# Minibinder design against the PqqD chaperone

The target is the pyrroloquinoline quinone biosynthesis peptide chaperone PqqD from Myxococcia.

Target sequence: MGCATVRPRHDRALLEGRSVSDDARRPVLARRARLRWDAARSRHVVVVPEGVLALTEEGAEITALLDGQRSLRAVIDAVAGAHPEAPRELVEADVREFVQRLVERGYVTLEAP

Starting binder sequence: MPFRLYFIEIPDPDLSAEEWREIERLARRALREAGRSAPVFEMEDARGRPFRVYESSGLIYER

Folding the sequences together gives this model.
């Protein structure tokens, strides 16, 4: 499959694509995960084969943006802009950590720009 | 308004609304008591069913 960098030249080859902190990458819910509205509980959840993820309202807000159409930077900016009552640096750190945990658990993938 | 960012893995998707609220209540209490010292909590509800809480914001503010 053609997504992997085959062997970049030595002078720059070791840097690209390995950092979760690469804000240009585009987070997207994995195929196995679906964001759903749960009418009985009046909240969004993520449905996966092994169960359900219960989200906070802020978690649902972020997860709805994880559709592969925007970079992680754009996700962070959108969330920070929607929550001016919170310090921007804290919102950025929290959003990054939230996405990272979803990536680590296999619910989100980071696609190349 | 507080910014709260965690998620709960619930292996049993067929929980009633009341069971759901119980799990969320337990999760919120654990988050308050631990502060920001633990990124994941493995817990059980009142009936012994397991669930996990993944705390993502070390700076969540209470409402």
């Amino acid at each position: 499959m053609g997504c992997a960098t085959v062997r970049p030249r030595h002078d720059r080859a070791l840097l690209e694509g390995r950092s979760v902190s690469d804000d240009a990458r585009r987070p997207v819910l994995a195929r196995r995960a679906r964001l759903r509205w749960d009418a009985a509980r009046s909240r969004h959840v993520v449905v996966v084969p092994e169960g359900v993820l219960a989200l906070t309202e802020e978690g649902a807000e972020i997860t709805a943006l994880l559709d592969g159409q925007r970079s992680l930077r754009a996700v962070i900016d959108a969330v920070a802009g929607a929550h001016p009552e919170a310090p921007r640096e804290l919102v950025e750190a929290d959003v990054r950590e939230f996405v990272q945990r979803l990536v680590e658990r296999g619910y989100v993938t980071l696609e190349a720009p | 308004m507080p910014f709260r960012l965690y998620f709960i893995e619930i292996p049993d998707p067929d929980l009633s609304a009341e069971e759901w609220r119980e799990i969320e209540r337990l999760a919120r209490r654990a988050l308050r008591e631990a502060g920001r010292s633990a990124p994941v909590f493995e817990m059980e509800d009142a009936r012994g069913r397991p669930f996990r809480v993944y705390e993502s914001s070390g700076l969540i503010y209470e409402r």

All structures and binding effects here are model predictions, so experiments could show something different.

## The N-terminal segment and the loop facing target Asp94

Note on mutating phenylalanine 3 to histidine, leucine 5 to lysine and phenylalanine 7 to leucine: predicted binding goes down sharply. In the baseline, the binder's loop residue Phe3 rests against target Glu58, Val79, His83 and Asp94, and its Leu5 against Glu58, Ile62, Asp94 and Phe98. Binder Phe7, on the first strand, meets target Leu53, Phe98, Arg101 and Leu102. The candidate has no reliable pose. Making this row of hydrophobic side chains more polar or smaller probably disrupts its packing, though no single mutation can be blamed.

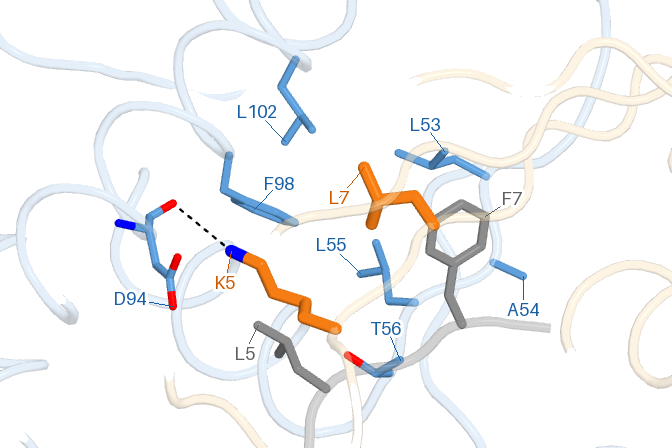
Leucine 5 to lysine and phenylalanine 7 to leucine near target Leu53, Asp94, Phe98 and Leu102, with old side chains in gray, new ones in orange and target residues in blue. Each close-up shows one of several predicted models, with close polar atoms joined by dashes; only those that persist from model to model count as bonds in the text.

Here's what leucine 59 to phenylalanine does to this binder: it leaves predicted affinity about the same. This loop leucine has no consistent contact with the target, and the ring only grazes target Leu90 and Asp94, apparently too little to matter. Binder Phe3 also loses its packing with target Asp94. The baseline stands.

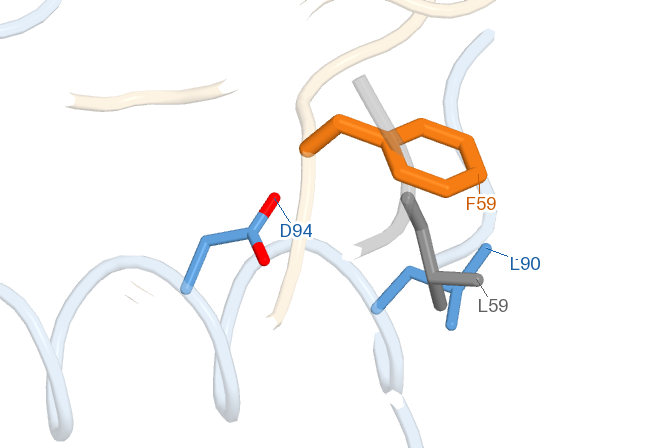
Leucine 59 to phenylalanine beside target Leu90 and Asp94.

After glycine 58 to arginine, the binder is predicted to bind tighter. The loop glycine only brushes target Asp94, whereas the arginine hydrogen-bonds to it through the backbone. The pose shifts, separating binder Phe3 from target Asp94 and binder Tyr61 from target Leu90. Replacing a flexible glycine may steady the loop, and a positive charge may suit the acidic surroundings, although no salt bridge appears. Arg58 joins the baseline.

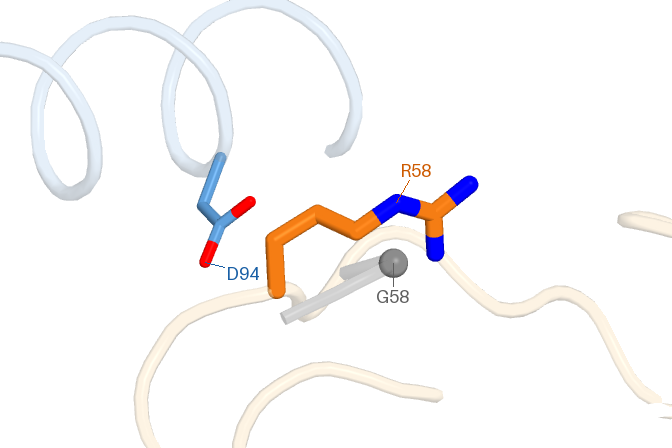
Glycine 58 to arginine next to target Asp94.

## The binder's strands and neighbouring loops

Note on tyrosine 6 to leucine with alanine 38 to leucine: predicted binding falls steeply. Binder Tyr6 lies on the first strand against target Thr56, while the loop residue Ala38 has no lasting target contact. The candidate cannot be placed with confidence. The lost ring may weaken the interface, or the larger residue at 38 may disturb the binder's fold, but the contacts cannot decide between them. Neither mutation is kept.

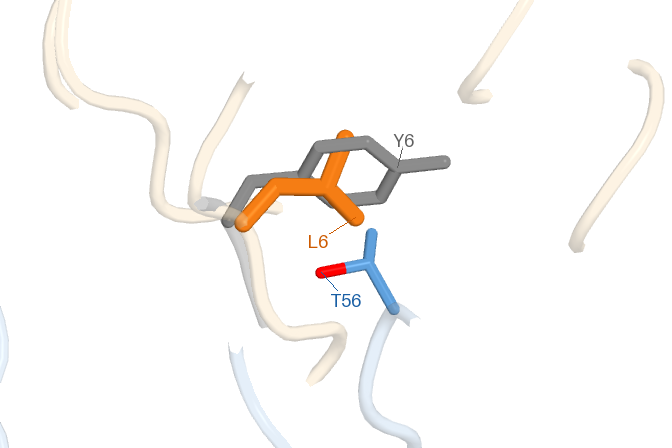
Tyrosine 6 to leucine beside target Thr56.

Here's what phenylalanine 7 to tryptophan, tyrosine 54 to histidine and glutamate 55 to alanine do together: they raise predicted affinity. In a shifted pose, binder Trp7 keeps the phenylalanine's contacts with target Leu53, Phe98 and Leu102, but not Arg101. On the third strand, His54 gives up the tyrosine's hydrogen bond and packing with target Arg105, retaining only a light touch. Position 55 exchanges a faint contact with target Arg101 for one with Glu97, and binder Glu9 loses its hydrogen bond to target Tyr107.

The larger ring may fill the hydrophobic patch better, but the contacts show no obvious gain and the mutations are not tested separately. All three enter the baseline.

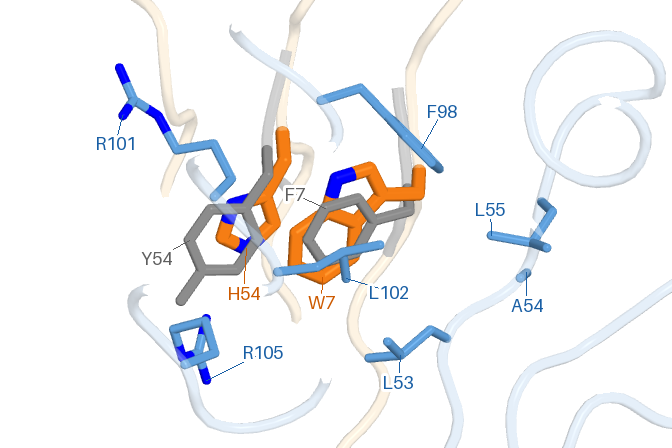
Phenylalanine 7 to tryptophan and tyrosine 54 to histidine among target Leu53, Phe98, Arg101, Leu102 and Arg105.

After arginine 4 to lysine and serine 56 to glutamate, the binder is expected to bind much as before. Loop position 4 keeps its backbone hydrogen bond to target Thr56 and adds one to Glu58. Binder Ser56, also in a loop, sits against target Glu97 and Phe98. The glutamate instead packs with target Arg101 and forms a salt bridge to it, but lies near the like charge of Glu97, so attraction and repulsion may cancel. Binder Arg52 is also no longer close to target Arg105. The baseline is unchanged.

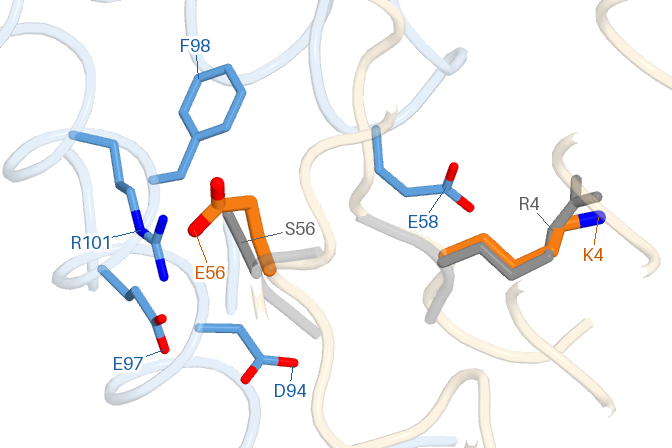
Serine 56 to glutamate and arginine 4 to lysine, with target Glu58, Asp94, Glu97, Phe98 and Arg101.

## Contacts with the target's helices and Arg43

Note on phenylalanine 3 to leucine with methionine 43 to leucine: predicted binding stays put. Binder Leu3 still meets target Glu58 and His83, but loses the ring's contacts with Val79 and Val91. Position 43, on the second strand, has no regular target contact either way. Binder Ile10 gains packing with target Val52, while hydrogen bonds from binder residues 55 to 58 move from target Asp94 to Glu97 and Arg101. These changes may offset one another, and the candidate is not adopted.

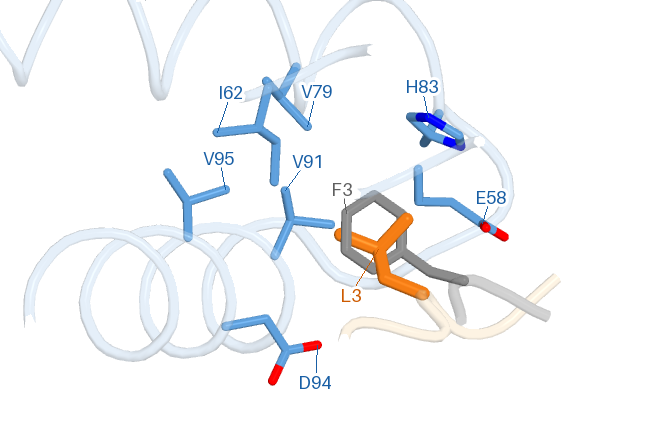
Phenylalanine 3 to leucine near target Glu58, Val79, His83 and Val91.

Here's what leucine 5 to glutamate and glutamate 24 to tryptophan do to this binder: they lower predicted affinity greatly. No dependable pose remains. The first mutation would put a negative charge where the leucine meets target Ile62 and Phe98, close to the acidic Glu58 and Asp94. The second removes the charge that the binder's first helix uses for a salt bridge with target Arg43. Either could account for the loss, and both are dropped.

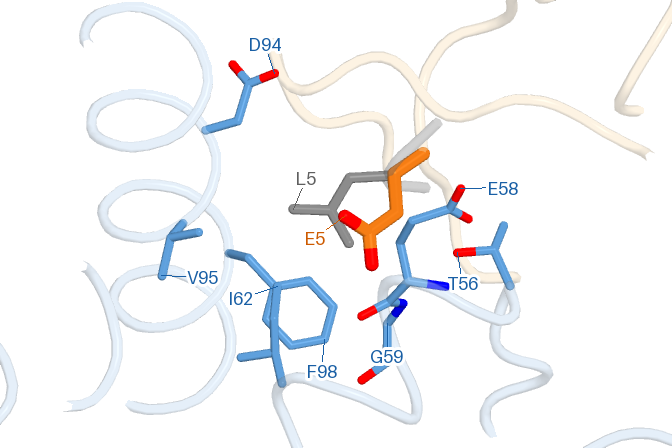
Leucine 5 to glutamate, with the variant laid onto the earlier pose, among target Glu58, Ile62, Asp94 and Phe98.

After glutamate 24 to aspartate and leucine 59 to phenylalanine, the binder is expected to bind about as tightly. The shorter acid preserves the salt bridge to target Arg43. Binder Leu59 by now rests on target Leu90, and the ring extends that contact to Pro87, Val91 and Asp94. However, binder Ser57 and Arg58 lose their hydrogen bonds to target Asp94, while residues 55 to 57 form others with Asp94, Glu97 and Arg101. The loop seems to trade contacts without a net gain, and the baseline stays.

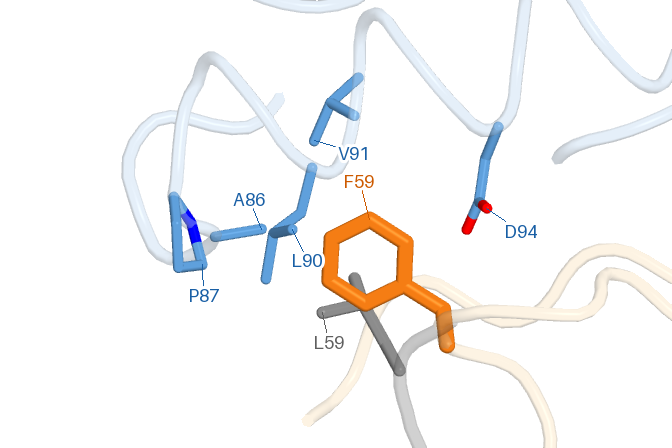
Leucine 59 to phenylalanine against target Pro87, Leu90, Val91 and Asp94.

## The strand pairing and flanking loops

Note on isoleucine 8 to leucine, serine 56 to tyrosine and arginine 58 to isoleucine: predicted binding goes down. Binder Leu8, on the first strand, keeps the backbone pairing with target Ala54 and adds packing there. Binder Tyr56 reaches target Arg101 as well as Glu97 and Phe98. Binder Ile58 retains the backbone hydrogen bond to target Asp94 and also meets Leu90. These added contacts do not explain the decline. Leucine's weaker preference for strands or the loss of the arginine's charge might contribute. None of the three is kept.

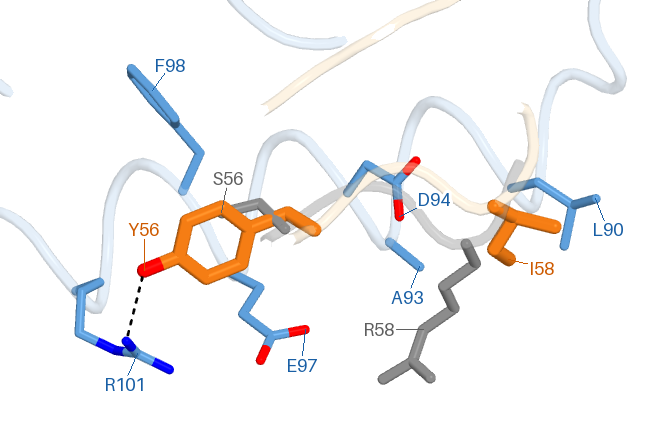
Serine 56 to tyrosine and arginine 58 to isoleucine near target Leu90, Asp94, Glu97, Phe98 and Arg101.

Here's what isoleucine 8 to lysine does to this binder: it cuts predicted affinity drastically. The isoleucine pairs with target Ala54 backbone to backbone, and with lysine there is no trustworthy pose. A lysine backbone could make the same bond, so the side chain presumably matters indirectly. Isoleucine is hydrophobic and branched at its beta carbon, which may help hold the strand in shape for pairing. Ile8 stays.

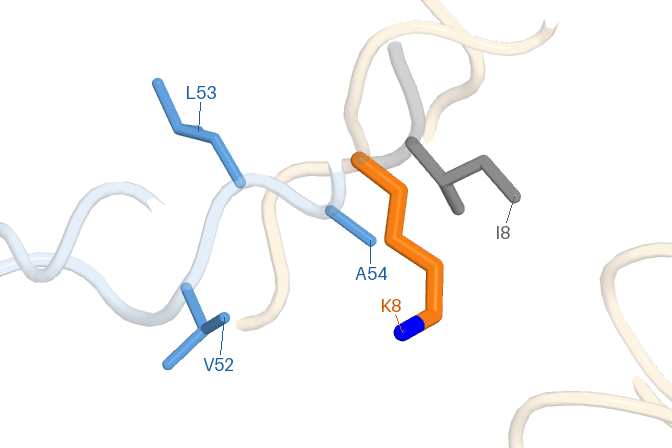
Isoleucine 8 to lysine, with the variant laid onto the earlier pose, beside target Val52, Leu53 and Ala54.

After phenylalanine 3 to isoleucine and proline 39 to leucine, the binder is predicted to bind more loosely. The pose shifts, and binder Ile3 holds none of the ring's contacts with target Glu58, Val79, His83 and Val91. In another loop, Pro39 skims target Glu97, and the leucine only skims Asp11, Glu97 and Arg101. Binder Trp7 gains packing with target Arg101, but binder Arg58 and Leu59 lose hold of target Asp94 and Leu90. Since leucine is tolerated at position 3, the cause may be isoleucine's shape or the missing proline. The baseline is retained.

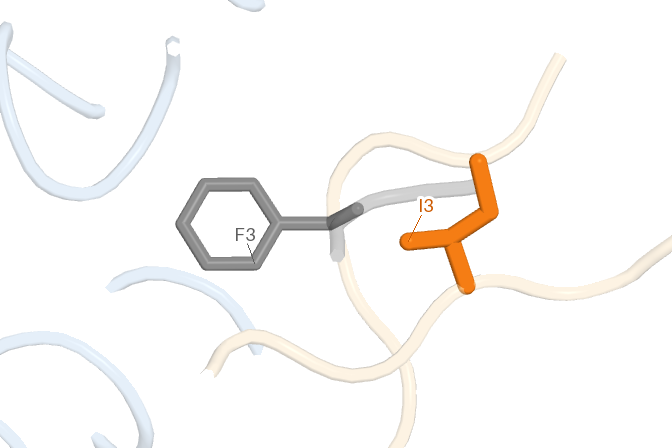
Phenylalanine 3 to isoleucine, with the old binder laid onto the new pose and no target residue close enough to draw.

Note on leucine 5 to alanine with isoleucine 8 to glutamine: predicted binding drops a long way. The candidate's position on the target is uncertain. Alanine is probably too short to fill the leucine's place against target Ile62 and Phe98. Glutamine, like lysine, puts a flexible polar side chain in the strand that pairs with target Ala54. Their separate effects are unknown, and both are discarded.

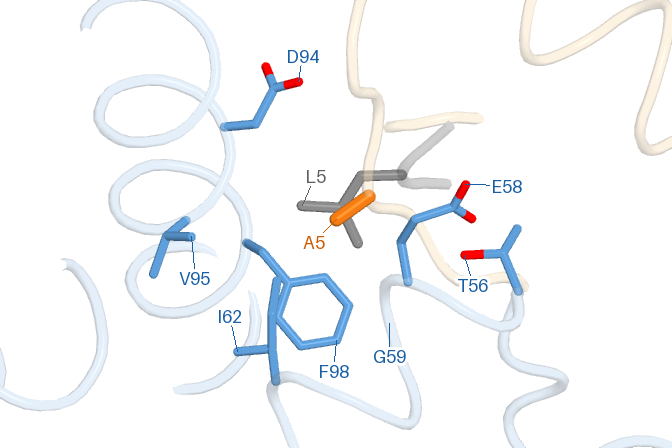
Leucine 5 to alanine among target Glu58, Ile62, Asp94 and Phe98.

## The surface around target Asp94 and Phe98

Here's what serine 57 to asparagine does to this binder: it keeps predicted affinity roughly unchanged. The loop serine hydrogen-bonds to target Asp94, while the asparagine makes only glancing contact with Asp94 and Glu97. That bond therefore seems to contribute little, perhaps because water can replace it. The baseline keeps Ser57.

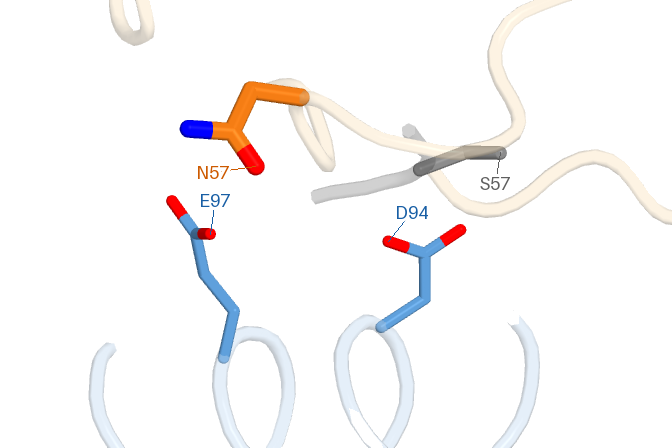
Serine 57 to asparagine, with the old binder laid onto the new pose, near target Asp94 and Glu97.

After methionine 1 to proline and serine 56 to alanine, the binder is expected to bind tighter. At the N-terminus, the methionine's packing with target Glu85 fades to a light touch. Binder Ala56 settles against target Asp94, where the serine meets Glu97 and Phe98, and binder Trp7 gains packing with target Arg101. A small nonpolar residue may seat the loop more comfortably than serine, glutamate or tyrosine, although the proline's share is unknown. Both mutations join the baseline.

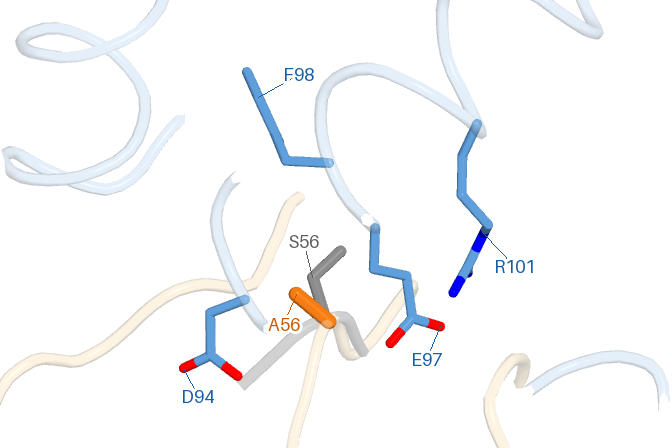
Serine 56 to alanine near target Asp94, Glu97, Phe98 and Arg101.

Note on leucine 5 to methionine, serine 16 to arginine and alanine 55 to tryptophan: predicted binding goes down. Binder Met5 keeps target Glu58, Ile62 and Phe98 but exchanges Asp94 for Gly59. At loop position 16, the arginine loses the serine's faint contact with target Arg41, possibly through charge repulsion. Binder Trp55 makes only the backbone hydrogen bond to target Arg101 that alanine already provides. Binder Trp7 gains packing with target Leu102, while binder Arg4 loses its backbone bond to target Glu58. No single cause stands out, and the baseline remains.

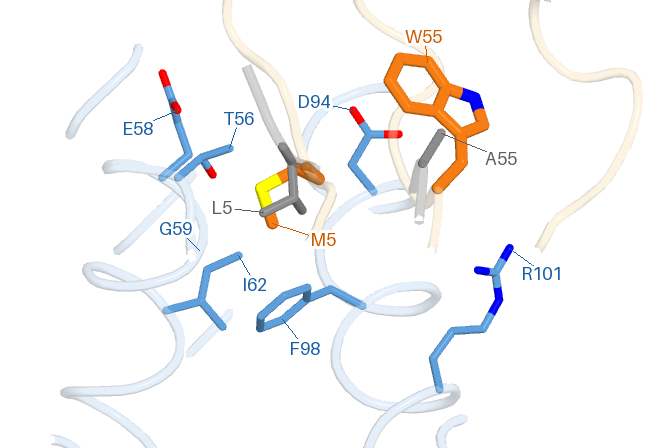
Leucine 5 to methionine and alanine 55 to tryptophan, with target Glu58, Gly59, Ile62, Phe98 and Arg101.

## The resulting binder

The best design carries Pro1, Trp7, His54, Ala55, Ala56 and Arg58. It is predicted to bind far better than the starting design, and its interface is modelled with confidence.

Final binder sequence: PPFRLYWIEIPDPDLSAEEWREIERLARRALREAGRSAPVFEMEDARGRPFRVHAASRLIYER

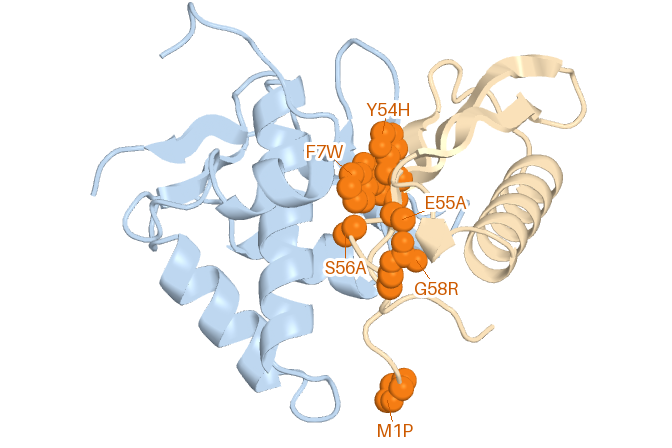
The whole final complex, with the target in pale blue, the binder in pale orange and side chains that differ from the start as orange spheres.

## What this target wants

The predictions favor a binder strand whose positions 8 and 10 pair with the backbone of target Ala54 and Val52, with isoleucine at 8. Hydrophobic binder side chains lead into it: phenylalanine or leucine at 3 near target His83, leucine at 5 against Ile62 and Phe98, and an aromatic at 7, here tryptophan, against Leu53 and Phe98. Binder Tyr6 covers target Thr56, and the helix residue Trp20 meets target Arg41, Arg43 and Ala54.

The favored designs also keep binder Glu9 opposite target Arg105 and an acid at 24 opposite target Arg43. Toward the target's Asp94 helix, they have small residues at binder positions 55 and 56 and arginine at 58, while extra bulk at 59 brings no predicted benefit.

The clearest thing to avoid is lysine at binder position 8. Charged or very small residues at 5, glutamine at 8 and large aromatics at 55 or 56 also look unfavorable, although each is seen only alongside other mutations.